# Reading the interface between a minibinder and a response regulator receiver domain

The starting design was an 84-residue helical minibinder that sat with its first two helices against a response regulator receiver domain-containing protein from Rhodospirillales.

Target sequence: MTPDPSAPRIVVVDDDFLIQAYLTEIVGGLGCRVVDAAATAAEAVAAVERHRPDVVLMDVRLGGPPDGIAAAQEIKARAPEVAVIFITGSTEPETAARMAAVEPLAVLAKPILPEQLARILCREAPAQPRRVPPM

Starting binder: SLEREVARLLFRALRDFGLDYEDVMRFAYRLARKLERFDGSEEDEEEIVEELRDFLREQGVSPEDTEDVVRELRRMLREYRRRQ

This is the structural model for those sequences.
């Protein structure tokens, strides 16, 4: 499969490497390119500076301060053209207000399904194969 | 790392066979812990392989597709051992 040079370039930010791997496989299956992954706010900002992606998939919690919302605020200040999609496990009112202030492209609740990302990142999602029935 | 490569294999299987996200994620965490302790022995390799085979069969993956994924896992484990 030849990479499409116009495909969206994505940075994935989550402190859990399994979530990073999952998102990388799902996003790649949609035809997008994951150009880097980061586990901390500092790494996320650095990755955005280096790669200037189209989109950052930003987990709200990164295992400690600063959190993903703070990272997104810094990213928007430095690279306002970069779109932010927040990924969160739960949404408290205070956290929701902080996310809204970033003006994200979307806020998605875990678990993240491929069709949710497809609707935001692509015009059409490929059909998902059905599981083979037990024999 | 070995854990990351195997996780990618599992999530490709999830996508290709439409497996349940929560089931695959739970298994991925368990398998990652075993892989952290992988000692390179054939006994340990076979235990890990059997766990994957059992999981895929429980999820309803065909025997042929199951063995394809298992073959890839074996390759990863043996390559990791070679690099040690």

Nobody measured binding here, so every structure and outcome below is a computational prediction.

On binder helix 1, E3 and R4 leaned on target F17, and R4 hydrogen-bonded to target Q20. Binder F11 lay across target L18, A21, Y22 and E25, while binder R8 and R15 formed salt bridges with E25. From helix 2, Y21 met target Y22 and P111, M25 met target I19, and A28 and Y29 met target L18. Binder Y29 also hydrogen-bonded to target D16.

Each variant was built on the best design up to that point, which I'll call the parent. Swaps always refer to binder residues.

## The face around target F17, L18 and E25

With R4L and F11I, predicted binding suffered badly. In the parent, R4 had supplied the hydrogen bond to target Q20, and F11 had covered the patch around target L18 and Y22. Leucine has no side-chain donor and isoleucine is smaller than an aromatic ring, so either swap could have hurt. The variant had no reliable placement to inspect.

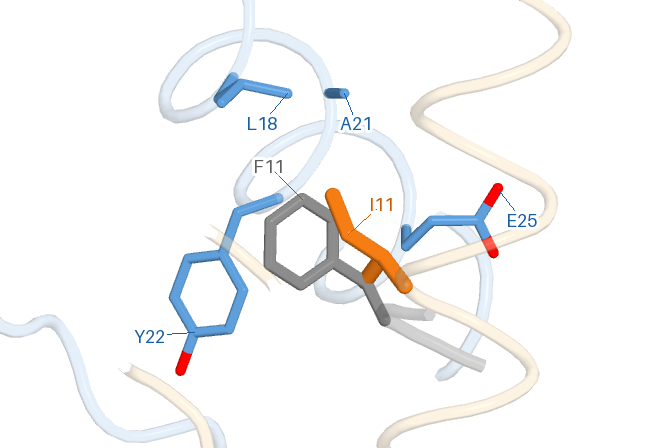
F11I beside target L18, A21, Y22 and E25, with the old side chain in gray, the new one in orange and target residues in blue. The close-ups each come from a single predicted structure, whose polar contacts are dashed; only those that persist from model to model count as bonds in the text.

After E3H and A28M, the binder was predicted to hold the target far more loosely than the parent did. E3 had rested against target F17, and A28 against target L18. A methionine may have crowded a spot that suited alanine, but without a dependable bound structure that remained a guess.

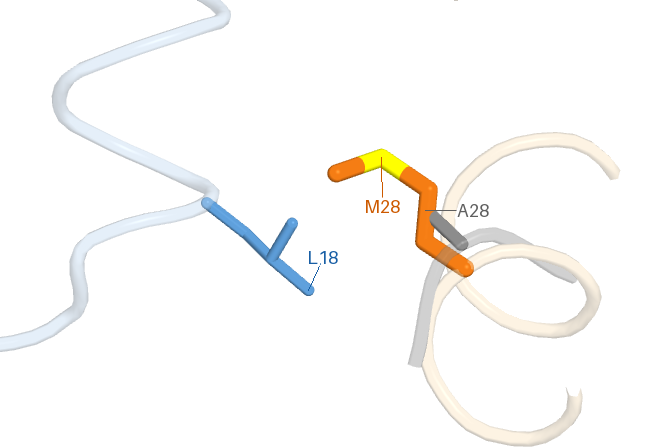
A28M near target L18, with the variant laid onto the parent's pose.

A7D with F17Y appeared severely detrimental to modelled binding, and no convincing complex emerged. Binder A7 had only grazed target F17, L18 and A21, as binder F17 had grazed target P129 and R131. Placing a carboxylate beside nonpolar groups is usually costly, which made A7D the more plausible suspect.

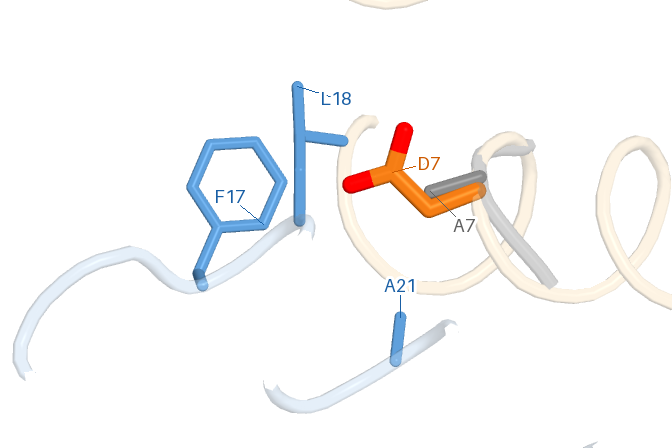
A7D near target F17, L18 and A21, with the variant overlaid on the parent's pose.

The predicted effect of A7S and R15Q on binding was strongly negative. Serine brought a hydroxyl to that same nonpolar spot, while glutamine removed the charge of R15, which had engaged both the side chain and backbone of target E25. The docking became too uncertain to show which change mattered.

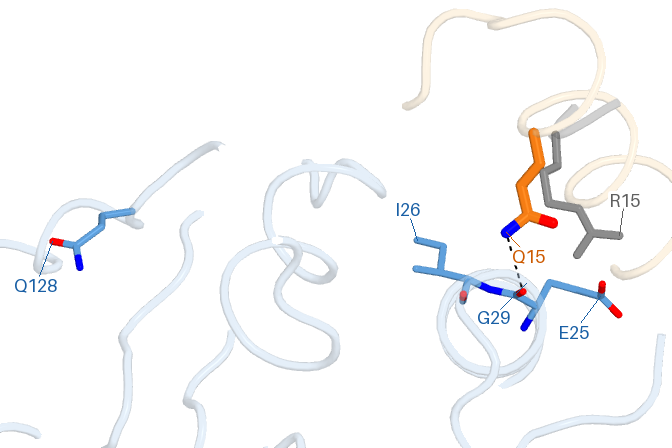
R15Q with target E25, I26, G29 and Q128.

The F11Y/Y29E mutant was expected to bind much less avidly than the parent, and it too lacked a trustworthy pose. Tyrosine added a hydroxyl to the ring lying over target L18 and Y22. Glutamate replaced a hydrogen-bond donor to target D16 with a like charge, so repulsion there was one reasonable explanation.

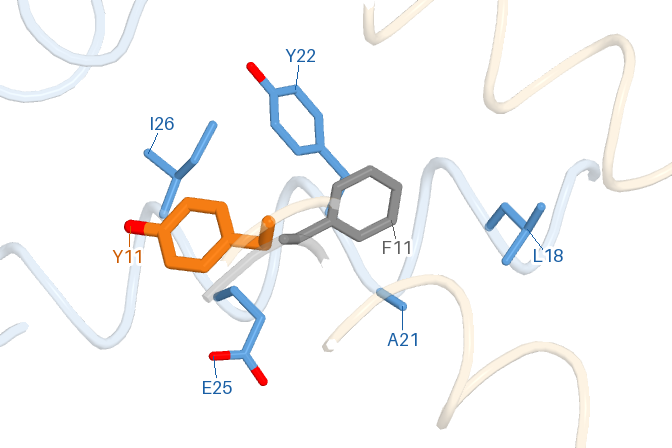
F11Y among target L18, A21, Y22, E25 and I26.

Relative to the parent, E3D and R15E made a far poorer predicted binder. Aspartate shortened the side chain that had reached target F17, and R15E put an acid where a base had paired with target E25. The charge reversal looked unfavorable, though no arrangement was credible enough to check. The starting design remained the parent.

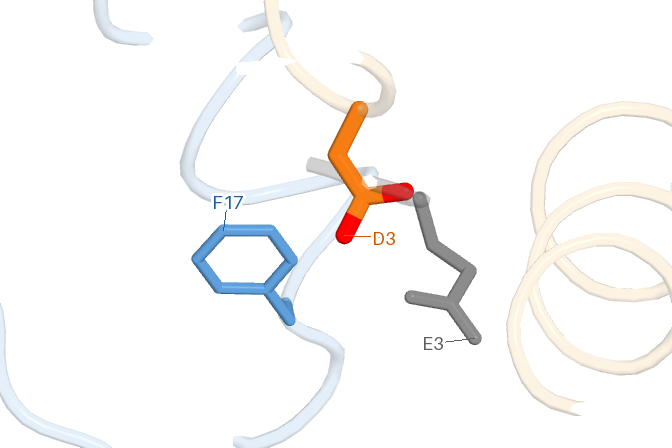
E3D next to target F17.

## The target's C-terminal tail and the neighboring helix contacts

With D16Y and A32M, predicted binding improved. Binder D16 had merely brushed target P129, whereas Y16 lay against target P133 and P134. Binder A32 had scarcely reached target F17, whereas M32 settled against target L18. Aromatic rings stack well on prolines and methionine fits readily against leucine, so both could have contributed.

The gain came even though binder R4 lost its hydrogen bond to target Q20 and binder R8 let go of target E25. This variant became the parent.

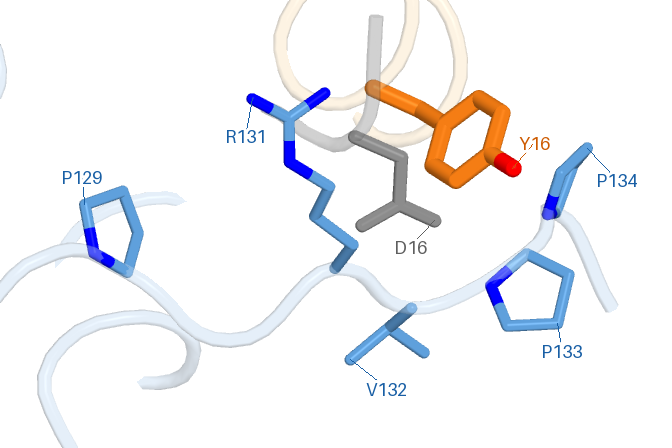
D16Y alongside target P129, R131, V132, P133 and P134.

After R15L and Y29R, the binder was predicted to grip more tightly than its parent. R15 had paired with target E25 and touched target G29. L15 gave up that salt bridge but nestled against target E25, I26 and P114, and its backbone hydrogen-bonded to target R131. R29 turned the old hydrogen bond with target D16 into a salt bridge while staying against target L18. Binder R8 also regained its pairing with target E25.

My reading was that position 15 could profit from a nonpolar pocket that the earlier glutamine and glutamate would have suited poorly, while position 29 gained a complementary charge. Both swaps were carried forward.

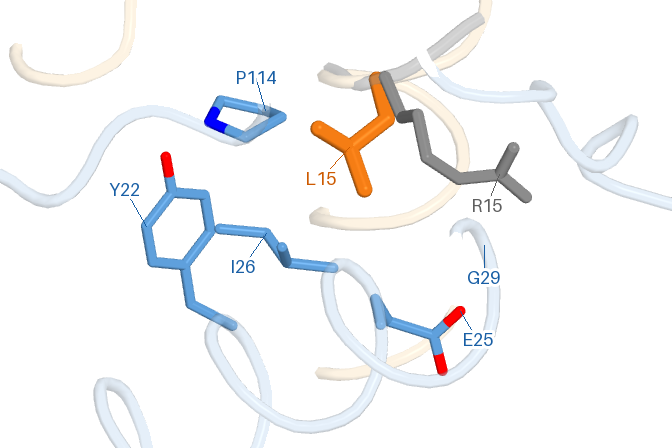
R15L with target Y22, E25, I26, G29 and P114.

Y16D with M25D appeared inconsequential for predicted binding. Y16 had run along target V132, P133 and P134, with a backbone hydrogen bond to target R131. The restored aspartate touched R131 and formed a salt bridge with it instead. Binder D25 kept only a faint contact with target L18, binder E72 left target M135, and binder R8 picked up target A21.

The tail seemed to offer either nonpolar or ionic contacts, which cautioned against crediting tyrosine alone for the earlier gain. The parent was kept.

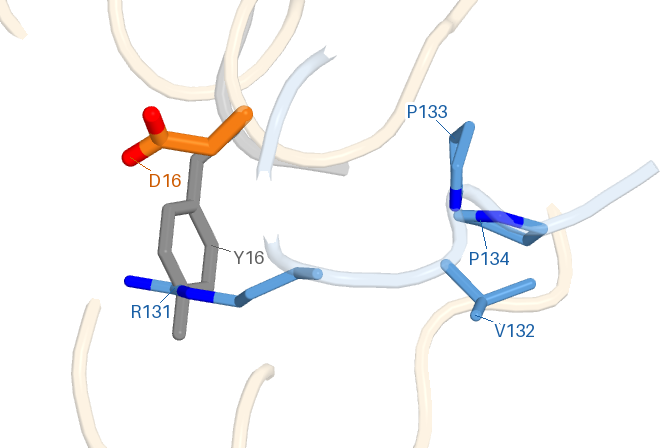
Y16D beside target R131, V132, P133 and P134.

## Helix 1 and its partners on helices 2 and 4

The computed effect of F11V and E72M on binding was negative. V11 still touched target A21, Y22 and E25 but no longer reached L18. Binder M25 and M32 lost target L18 too, with M25 shifting to target Y22, and binder R8 lay less closely against target E25. On helix 4, M72 met target V132 and P133, where E72 had met M135. The loosening around L18 suggested that the phenylalanine had been organizing a shared hydrophobic cluster.

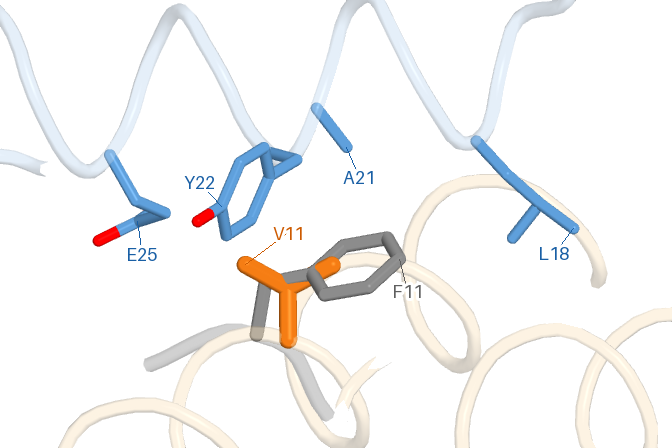
F11V facing target L18, A21, Y22 and E25.

The R4L/F11G mutant was expected to bind far less avidly than the parent. L4 kept the contact with target F17 but lacked the hydrogen bond to target Q20, which R4 had recovered in this parent. G11 hardly reached even target E25, abandoning the rest of the patch. New contacts from binder M25 to target Y22 and binder D68 to target M135 did not compensate. Glycine also destabilizes helices, so I suspected position 11 most.

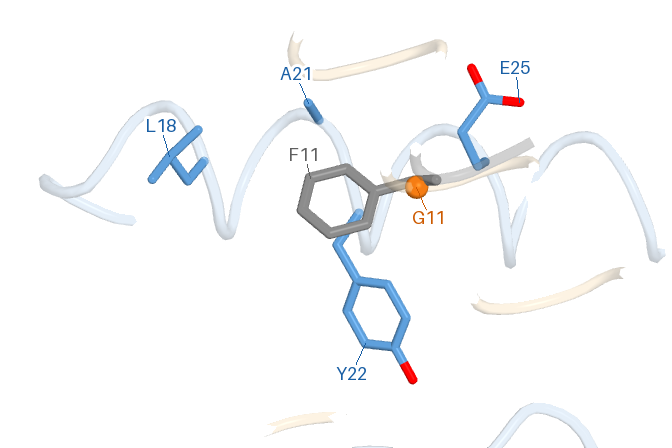
F11G opposite target L18, A21, Y22 and E25.

Relative to the parent, R4M and E22D gave a roughly equivalent predicted binder. M4 stayed against target F17 and added target A21 in place of the Q20 hydrogen bond. Binder position 22 had no lasting target contact either way, and binder E72 slipped off target M135. The Q20 bond therefore looked dispensable, supporting the idea that losing F11 had driven the drops in both R4L variants. Neither swap was kept.

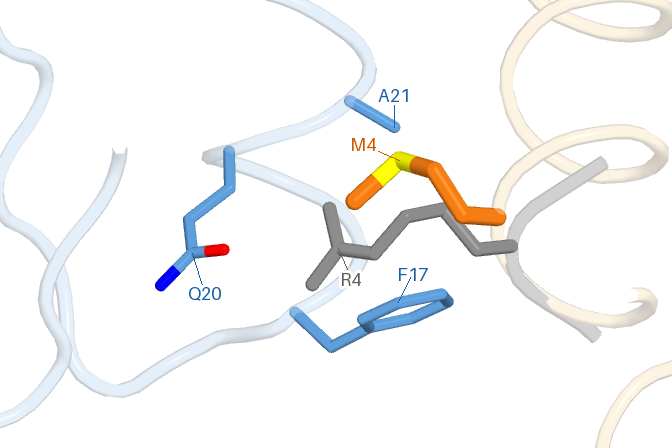
R4M near target F17, Q20 and A21.

With L15F and R29M, predicted binding suffered. F15 retained target E25, I26 and P114 and added Y22, but the backbone hydrogen bond to target R131 disappeared. M29 stayed against target L18 without the salt bridge to target D16. The extra ring contact apparently did not repay the lost polar interactions, though their shares could not be separated.

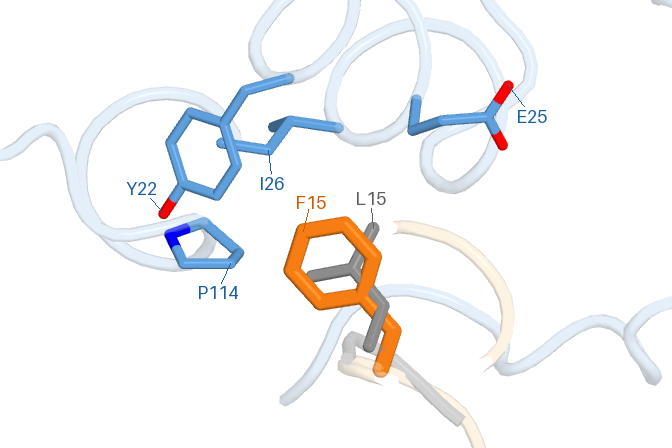
L15F among target Y22, E25, I26 and P114.

## Around target E25 and P134

After R8M and V24T, the binder was predicted to hold on about as tightly as the parent. M8 traded the salt bridge with target E25 for contact along target A21, T24 and E25. Binder position 24 made no consistent target contact before or after. A long nonpolar side chain seemed an adequate substitute at position 8, perhaps because binder R12 also paired with E25 in the parent. The parent stayed.

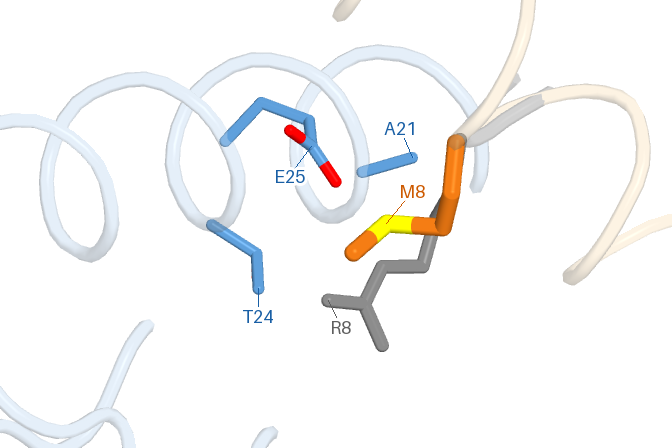
R8M beside target A21, T24 and E25.

F11K with E72N appeared highly detrimental to modelled binding, leaving no reliable docked structure. F11 had covered target L18, A21, Y22 and E25, and E72 had touched target M135. Although lysine might pair with E25, it probably made a poor replacement for a ring on this largely nonpolar patch. The M135 contact had already vanished in other variants at no apparent cost.

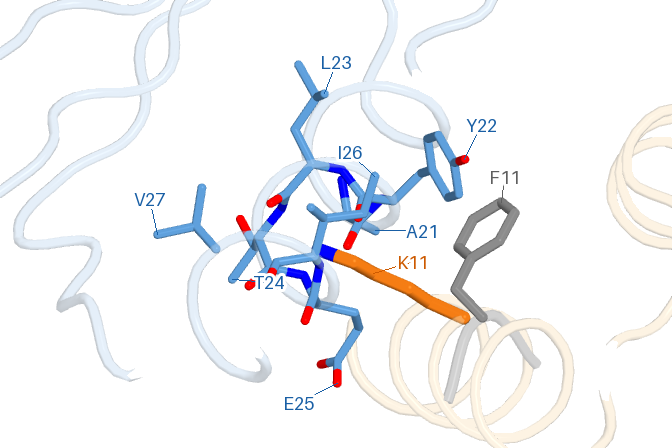
F11K near target A21, Y22, E25 and I26, with the variant superimposed on the parent's pose.

The predicted effect of F17Y and E43R on binding was essentially neutral, and neither was kept. Binder Y17 rested against target P134 just as F17 had, and position 43 on helix 3 never steadily met the target. This tolerance pointed back to A7D as the likelier problem in the earlier F17Y variant, although that had a different parent.

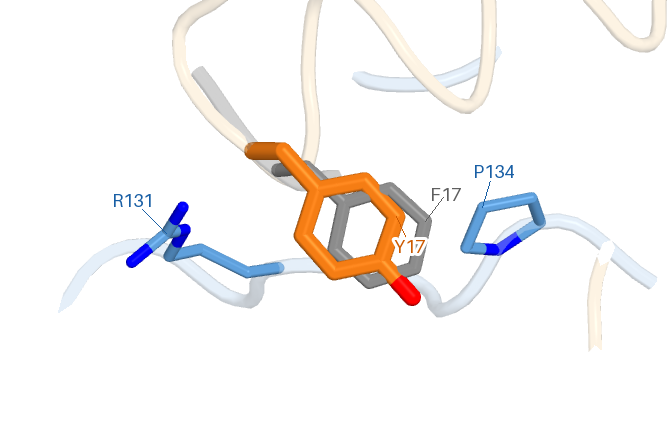
F17Y with target R131 and P134.

## The resulting interface

The best design carried R15L, D16Y, Y29R and A32M. Its predicted binding was far better than the starting design's, and its interface was modelled with confidence.

Final binder: SLEREVARLLFRALLYFGLDYEDVMRFARRLMRKLERFDGSEEDEEEIVEELRDFLREQGVSPEDTEDVVRELRRMLREYRRRQ

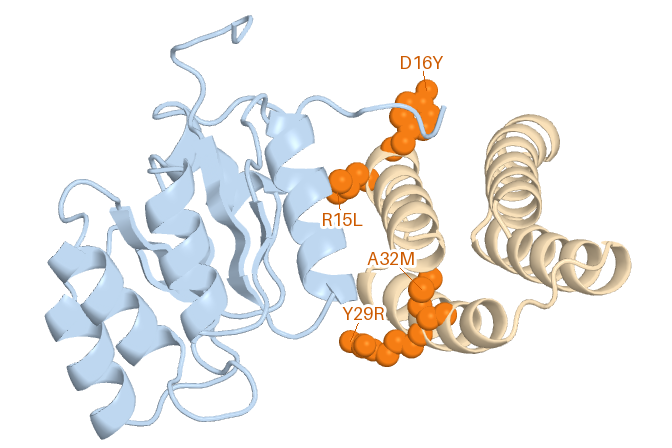
The whole final complex, with the target in pale blue, the binder in pale orange and side chains that differ from the start as orange spheres.

Since swaps always came in pairs, the preferences for individual positions were inferences. The predictions favored a hydrophobic center, with binder F11 across target L18, A21 and Y22, binder M25, A28 and M32 around target L18, and binder Y21 against target Y22 and P111. They favored leucine at binder position 15, toward target I26 and P114, and arginine at 29, opposite target D16.

Along the target's tail, binder position 16 accepted tyrosine or aspartate, and 17 accepted phenylalanine or tyrosine. Binder R12 linked target E25 to P134, while positions 4 and 8 took either arginine or methionine.

Above all, the predictions argued against replacing binder F11, since every variant that did so fared worse. They also argued against polar side chains at binder position 7, added bulk at 28, and acids at 15 or 29, where the target already presented E25 and D16.